# Shaping a minibinder against a coral cell adhesion molecule

Our target was Down syndrome cell adhesion molecule 1 from the coral Paramuricea clavata, or possibly just one domain of it.

Target sequence: MLTILTNIDNNLFSFRPMPDITWQKGTLNKGTRNLVNGPKYVMSNFNKRLTIKNLNTADNGNYVCTISRAANSKIHQATLTVIETPVIKDLYPANQVRHIGNFTILTCMVTGTFSNARFSVNWYRNGVRLSQSSRITMRYRTHGGYRNYTLNVTKLNKDVDSGMYQCFAKNDGGEDMAYTAVNVQSKSAQIYINRLSSSELL

The site lay mostly on beta strands, with a few loop residues alongside. The binder was an 85-residue miniprotein.

Starting sequence: MVRARILEAEALELPNYPPAWVHARVELPDGSRRKLILNVEDKADARRFLRLAGDRYIEVDGDSPRRVRVGGKLYRAFIRSKRRR

Modelled complex:
Amino acid sequence: MLTILTNIDNNLFSFRPMPDITWQKGTLNKGTRNLVNGPKYVMSNFNKRLTIKNLNTADNGNYVCTISRAANSKIHQATLTVIETPVIKDLYPANQVRHIGNFTILTCMVTGTFSNARFSVNWYRNGVRLSQSSRITMRYRTHGGYRNYTLNVTKLNKDVDSGMYQCFAKNDGGEDMAYTAVNVQSKSAQIYINRLSSSELL
Amino acid sequence: MVRARILEAEALELPNYPPAWVHARVELPDGSRRKLILNVEDKADARRFLRLAGDRYIEVDGDSPRRVRVGGKLYRAFIRSKRRR
């Protein structure tokens, strides 16, 4: 819920019948449309206050307050920008095992306002932020209402690349996080251990 | 420090990999919720956290917790909050 107030000039208007106050959405040079009381807009306090309910990104734009009296008029404007908080809808694959020397690709599916200047998605491994390198590639692909951020790690090393991975998404509206585990193992070591466990067949 | 209610907590462990972590979701006194990933010393320490947090409350150092106390021990969090509510 957002309330916009106008500041009425009291010089001439305070000594005369109240001016007509109307609210519009749009820009003066490209056209405006009048707003009316209803479930979306509430104008109160003699139309000095505009309340916009159930805000979403469709409400973005310019709002105009027109104060008129006979041949005199005054205009106030405000720009509204609604920012949808990031949401991580999925982080996949879930908890995986990989072999040394192989690769893994993690996908983080994010929604929200991407055009916000502070929008970012960052990847972390064991609490440390990851950067592009010869073994680490981070990219994204945009689909209709979401983005898929991918983390590709190649030439997997057991001690360095095993652990907890996080996807963090943020903008000025808020932030979200998801996590998954990657376990990098030697296949030869697994086979050897199983054979030692089977030595009891004697 | 203020008390935060535990909504869920679990240890994050990997086979044959000594490091471990704790994921906890908590509710602050104002009703807002946070996701926390806690650094712990090892798998035994993760289990100790879960045992001590069995009282359903932990102490946190503010609205954006970076430090968490349970059973007299201090844990450092790498924190990302969800939107309020």

Everything here about structures and binding was predicted by computer, and none of it was measured.

Residues numbered above 100 belong to the target. At the start, the binder's E10, L12, H23 and I37 gathered around Y179, with I37 also reaching M164 and M177. Its L14, Y17 and W21 lay over G163 and its neighbours, and K35 formed a salt bridge with D176. Each round mutated the incumbent, the best design up to that point, and was judged against it.

## The strands facing Y179 and M164

Round 1 tried E10V, and predicted binding was weaker. The glutamate, on the binder's first strand, had hydrogen-bonded to Y179, which valine's side chain cannot do. That loss may have mattered, but the variant could not be placed reliably on the target.

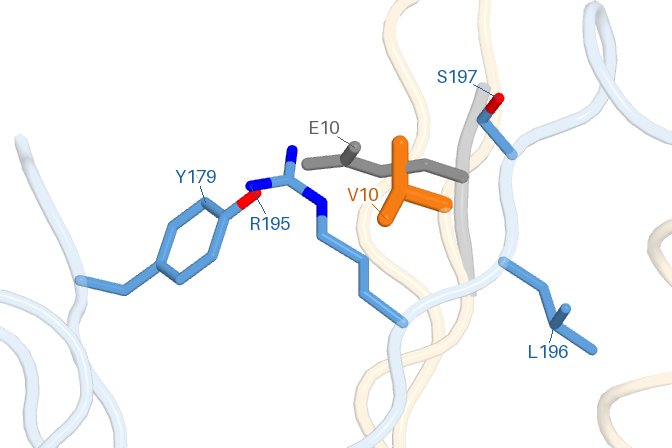
E10V near the target's Y179, with the old side chain in gray, the new one in orange and target residues in blue. Throughout, dashed lines are the polar contacts of just the one model drawn; the text goes by what most predictions agree on, which may be fewer bonds.

With W21T in round 2, computed binding went down. On the second strand, tryptophan had covered G163 and M164. Glycine leaves room for a broad ring to lie close to the backbone, and threonine was probably too small to fill it, though again the binding mode was uncertain.

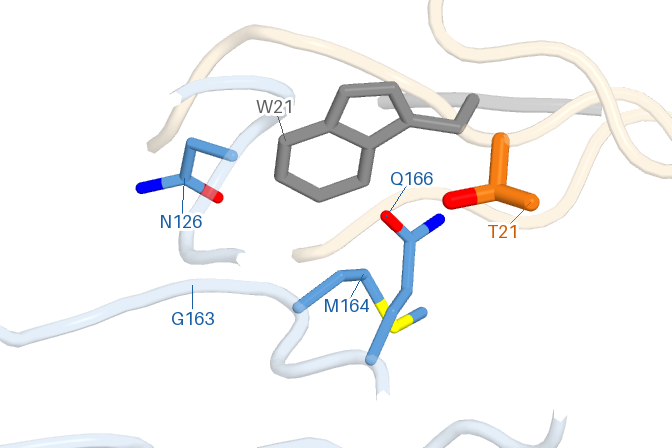
W21T with the target's N126, G163, M164 and Q166.

## The C-terminal loop

Round 3 brought I79N, which was predicted to strengthen binding greatly. The loop isoleucine had made no consistent contact, whereas asparagine rested against Y124 and F168 and hydrogen-bonded to Q166. The binder shifted, giving up K35's hydrogen bond to the M177 backbone. An amide can both lie against rings and pair with glutamine, so it plausibly gave this loop a foothold. This design became the incumbent.

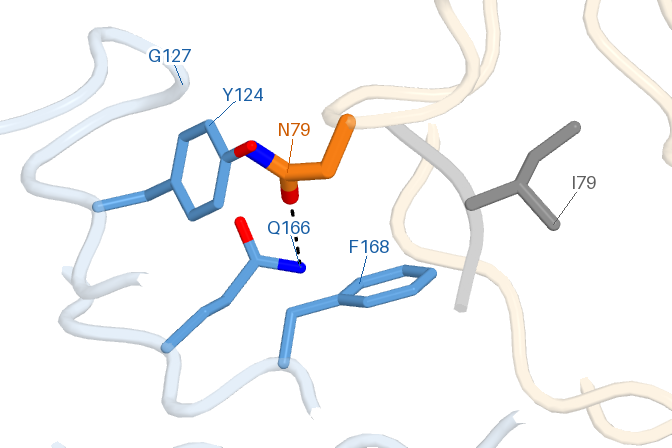
I79N near the target's Y124, Q166 and F168, with the old binder overlaid on the new pose.

K82R, in round 4, had a negative predicted effect. Neither lysine nor arginine held a contact with the target from this loop position, and both are positively charged, so the contacts offered no explanation.

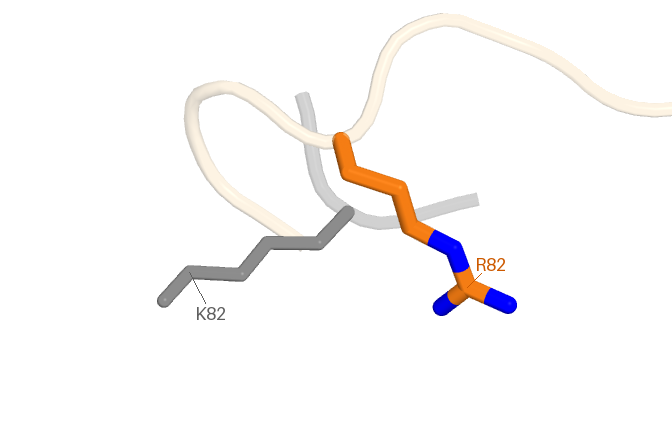
K82R, with no target residue close enough to be drawn.

## The central strands and their flanking loops

In round 5, H23I was predicted to be harmful. The second-strand histidine had both leaned against Y179 and hydrogen-bonded to it. Isoleucine kept only the nonpolar contact, and the binder moved. A branched aliphatic group may be a poorer partner for that tyrosine than a flat ring.

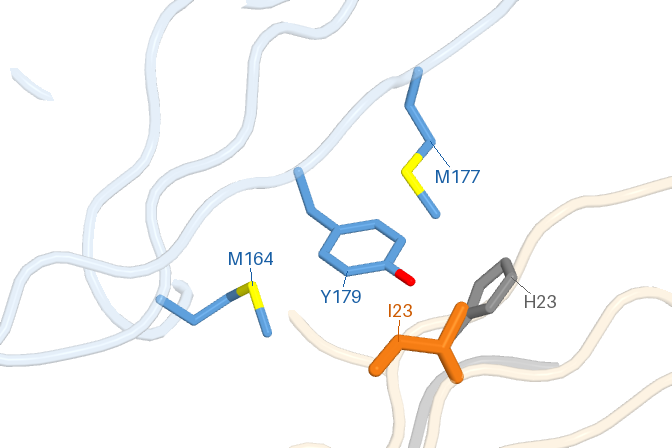
H23I with the target's M164, M177 and Y179.

Round 6 combined N16S + F78D, and computed binding went down. N16 had only grazed Q185, and serine lost even that. In the C-terminal loop, F78 had lain across N126 and G127, which aspartate merely brushed, and N79 also came away from Y124. Trading a ring for a small charged group seems the likelier cause, but the mutations were not tested separately.

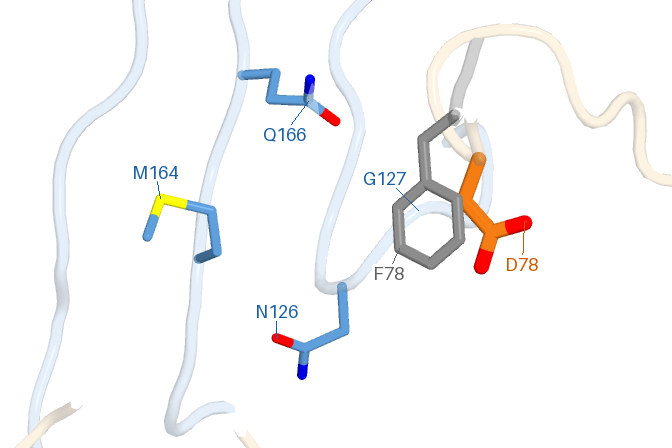
F78D with the target's N126, G127, M164 and Q166.

Predicted binding was weaker with I37V in round 7. From the third strand, isoleucine had reached Q166, M177 and Y179. Valine, one carbon shorter, kept Q166 and M177 and touched M164, but lost Y179. The extra carbon apparently helped span the gap between methionine and tyrosine.

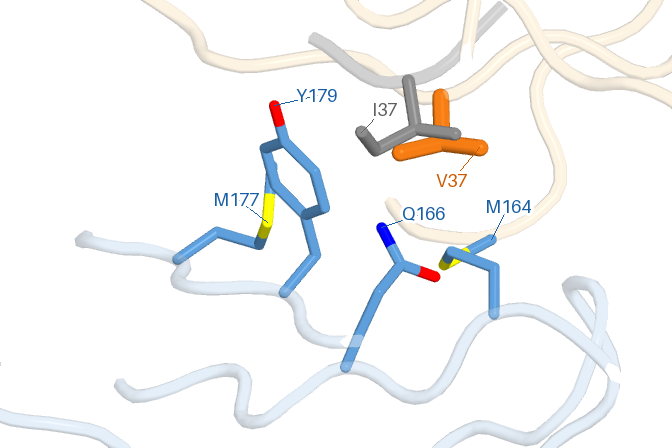
I37V among the target's M164, Q166, M177 and Y179.

Round 8 paired L12F + R83Y, and the predicted effect was negative. On the first strand, phenylalanine kept leucine's contacts with M164 and Y179 and added G163, T180 and A181. Loop position 83 was free of the target before and after. The binder shifted: K35 regained its backbone hydrogen bond, N79 leaned on Q166 and S81 met E175, while F78 left N126. The larger ring may have nudged the binder into a poorer fit, though R83Y could share the blame. More contact did not mean a better design.

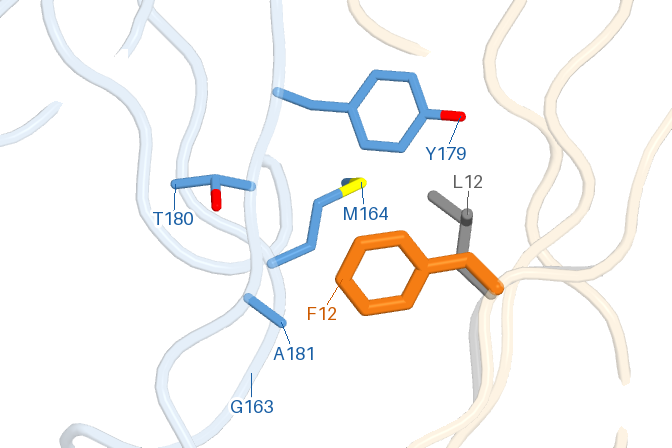
L12F with the target's G163, M164, Y179, T180 and A181.

For H23L + I37V in round 9, computed binding went down sharply. Leucine still touched Y179 but lacked histidine's hydrogen bond, valine held only M177, and N79 lost F168. I37V alone had cost less, so H23L probably added harm, echoing the other aliphatic residue tried there.

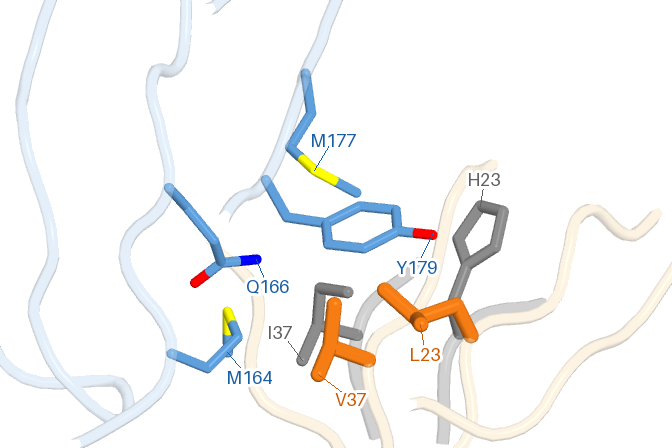
H23L + I37V with the target's M164, Q166, M177 and Y179.

## Around G163 and Y179

Round 10 tested L14M, which was predicted to weaken binding greatly. This leucine, in the loop after the first strand, had sat against G163. Methionine is also hydrophobic, but longer and more flexible, and it left the complex without a dependable arrangement. Leucine's shape may have mattered, although its modest contact hardly explained so large a fall.

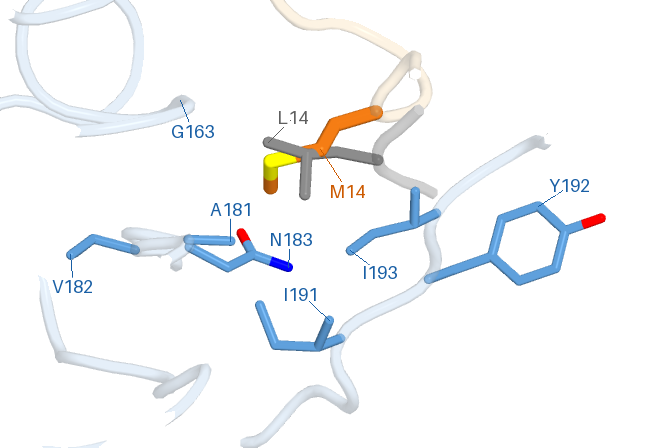
L14M near the target's G163, A181, V182 and N183.

L12D followed in round 11, and predicted binding was much weaker. Leucine had nestled against M164 and Y179. No trustworthy complex emerged with aspartate, presumably because burying a charge against those side chains means shedding water with little in return.

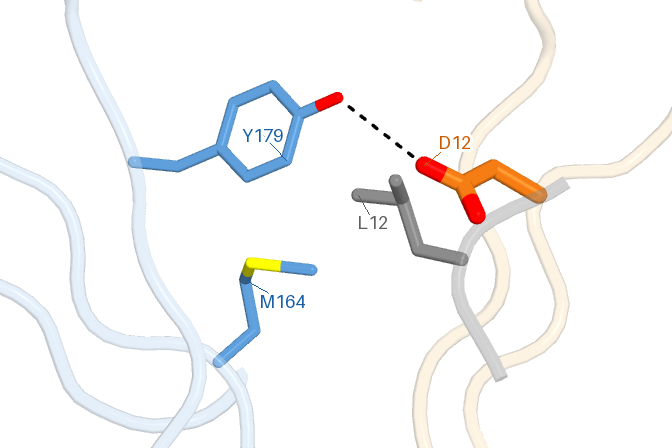
L12D with the target's M164 and Y179.

In round 12, L14R was predicted to be very harmful. A long, charged side chain replaced the leucine against G163, and the binder's position became uncertain. Since neutral methionine had also fared badly, length and shape seem a better common explanation than charge.

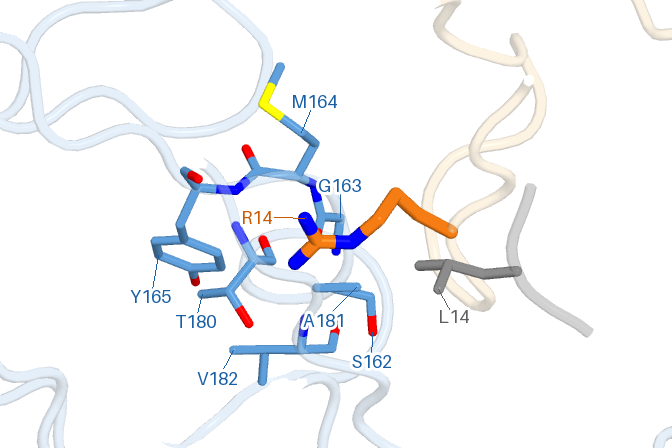
L14R near the target's S162, G163, M164 and A181, with the variant overlaid on the earlier design's pose.

Computed binding went up with H23Y in round 13. Tyrosine gave up histidine's hydrogen bond to Y179 but lay against both Y179 and M177. The binder shifted, costing E10 its hydrogen bond to Y179 and N79 its contact with F168. So histidine's hydrogen bond was dispensable. Taken with isoleucine and leucine, this suggests the position favored an aromatic ring, ideally one large enough to reach the methionine. This design took over as incumbent.

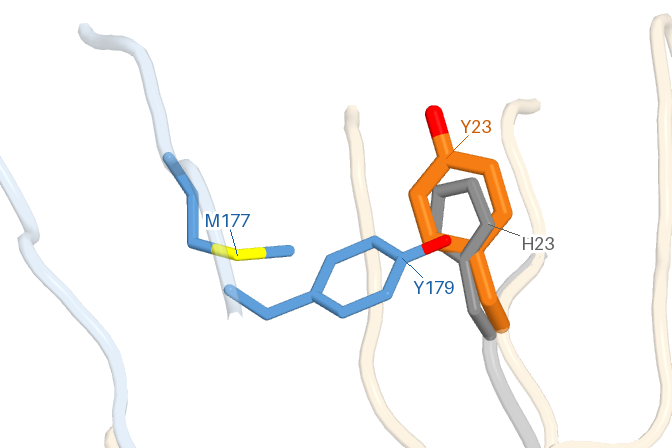
H23Y with the target's M177 and Y179.

## The edge at S162

Round 14 introduced Y17Q, and the predicted effect was strongly negative. The loop tyrosine had covered S162 and G163 and hydrogen-bonded to the S162 backbone, whereas glutamine only skimmed S162. As the binder moved, E10 recovered its bond to Y179, L12 met A181 and L14 met G163, while F78 left N126. Those gains apparently could not replace a rigid ring with a well-placed hydroxyl.

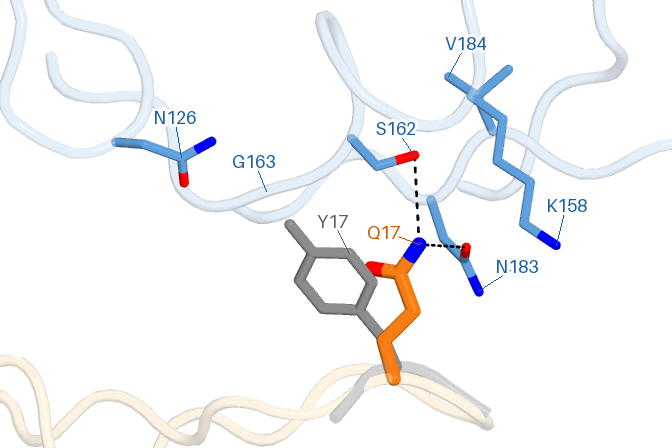
Y17Q with the target's N126, K158, S162 and G163.

Y17E, in round 15, was predicted to weaken binding. Glutamate lost tyrosine's hold on S162 and G163 and made only glancing contact with K158, though E10 regained Y179 and N79 regained F168. Attraction to the lysine may explain why it suffered less than glutamine, but no salt bridge appeared.

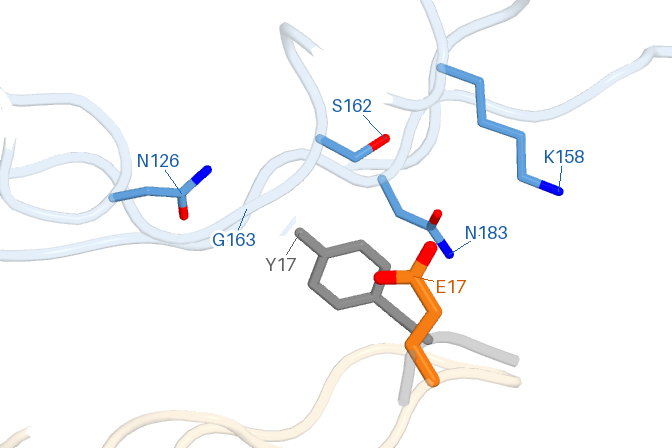
Y17E with the target's N126, K158, S162 and G163.

## The Y124 and F168 patch, and the rim of Y179

Round 16 joined R80Y + K82R, and predicted binding was stronger. In the C-terminal loop, R80 had formed a salt bridge with E175. Tyrosine instead settled against Y124, Q166 and F168, hydrogen-bonded to Q166, and bonded through its backbone to K170. Position 82 stayed clear of the target. Elsewhere, E10 recovered its bond to Y179 and L14 met G163 and N183, while K35 left M177, F78 left N126 and N79 left Y124.

An aromatic ring may suit this patch better than an exposed salt bridge nearby. K82R alone had been predicted harmful in an earlier incumbent, which also points toward Y80, but R80Y was never tested by itself. Both mutations went into the new incumbent.

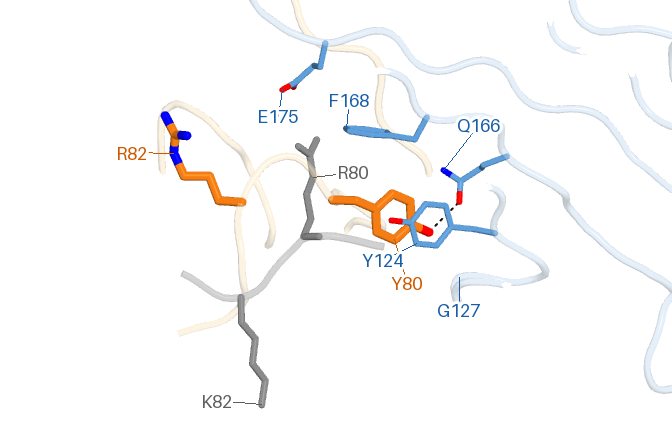
R80Y + K82R with the target's Y124, G127, Q166, F168 and E175.

With E10A in round 17, computed binding went down. Alanine scarcely reached Y179, where glutamate had made a hydrogen bond. F78 regained N126, but L12 lost M164. As with valine, the result suggests that a long polar side chain was useful here, even though its bond came and went between designs.

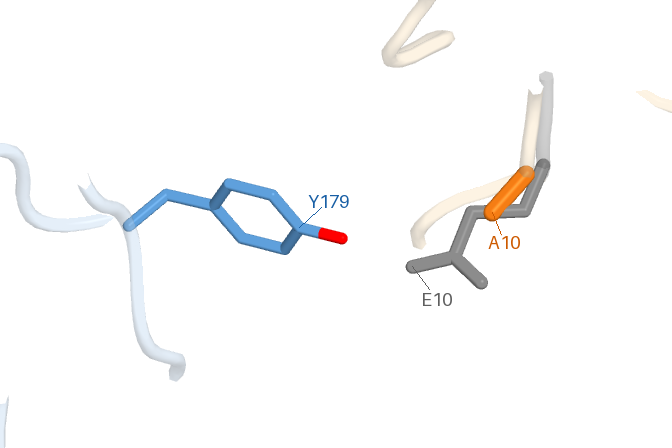
E10A beside the target's Y179.

## What this surface asks of a binder

The best design was the incumbent from round 16, carrying H23Y + I79N + R80Y + K82R. Its predicted binding was much stronger than that of the starting design, and its interface was modelled with confidence.

Final sequence: MVRARILEAEALELPNYPPAWVYARVELPDGSRRKLILNVEDKADARRFLRLAGDRYIEVDGDSPRRVRVGGKLYRAFNYSRRRR

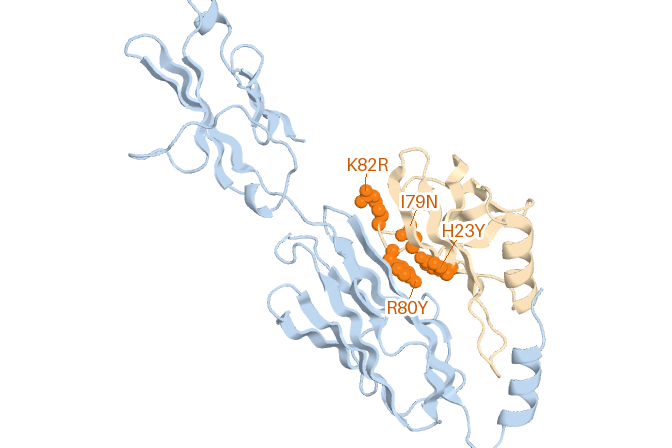
The whole final complex, with the target in pale blue, the binder in pale orange and side chains that differ from the start as orange spheres.

At the centre, the predictions favored a close hydrophobic fit over the target's M164, M177 and Y179: leucine at binder position 12, tyrosine at 23 and isoleucine at 37. Around it, glutamate at 10 supplied a hydrogen bond to Y179, and lysine at 35, never varied, paired with D176.

Near G163, they favored leucine at 14, tryptophan at 21 and tyrosine at 17, whose final hydrogen bonds reached N126 and the S162 backbone. In the C-terminal loop, the favored design put phenylalanine at 78 against G127 and M164, and tyrosine at 80 against Y124, Q166 and F168. Asparagine at 79 brought the large predicted gain, although Y80 eventually occupied its patch.

The predictions argued against charge at 12, long flexible side chains at 14, small nonpolar ones at 10, a shorter one at 37, and giving up the rings at 17, 21, 23 and probably 78. Overall, they favored flat rings and snug hydrophobic side chains, with hydrogen bonds around the edges.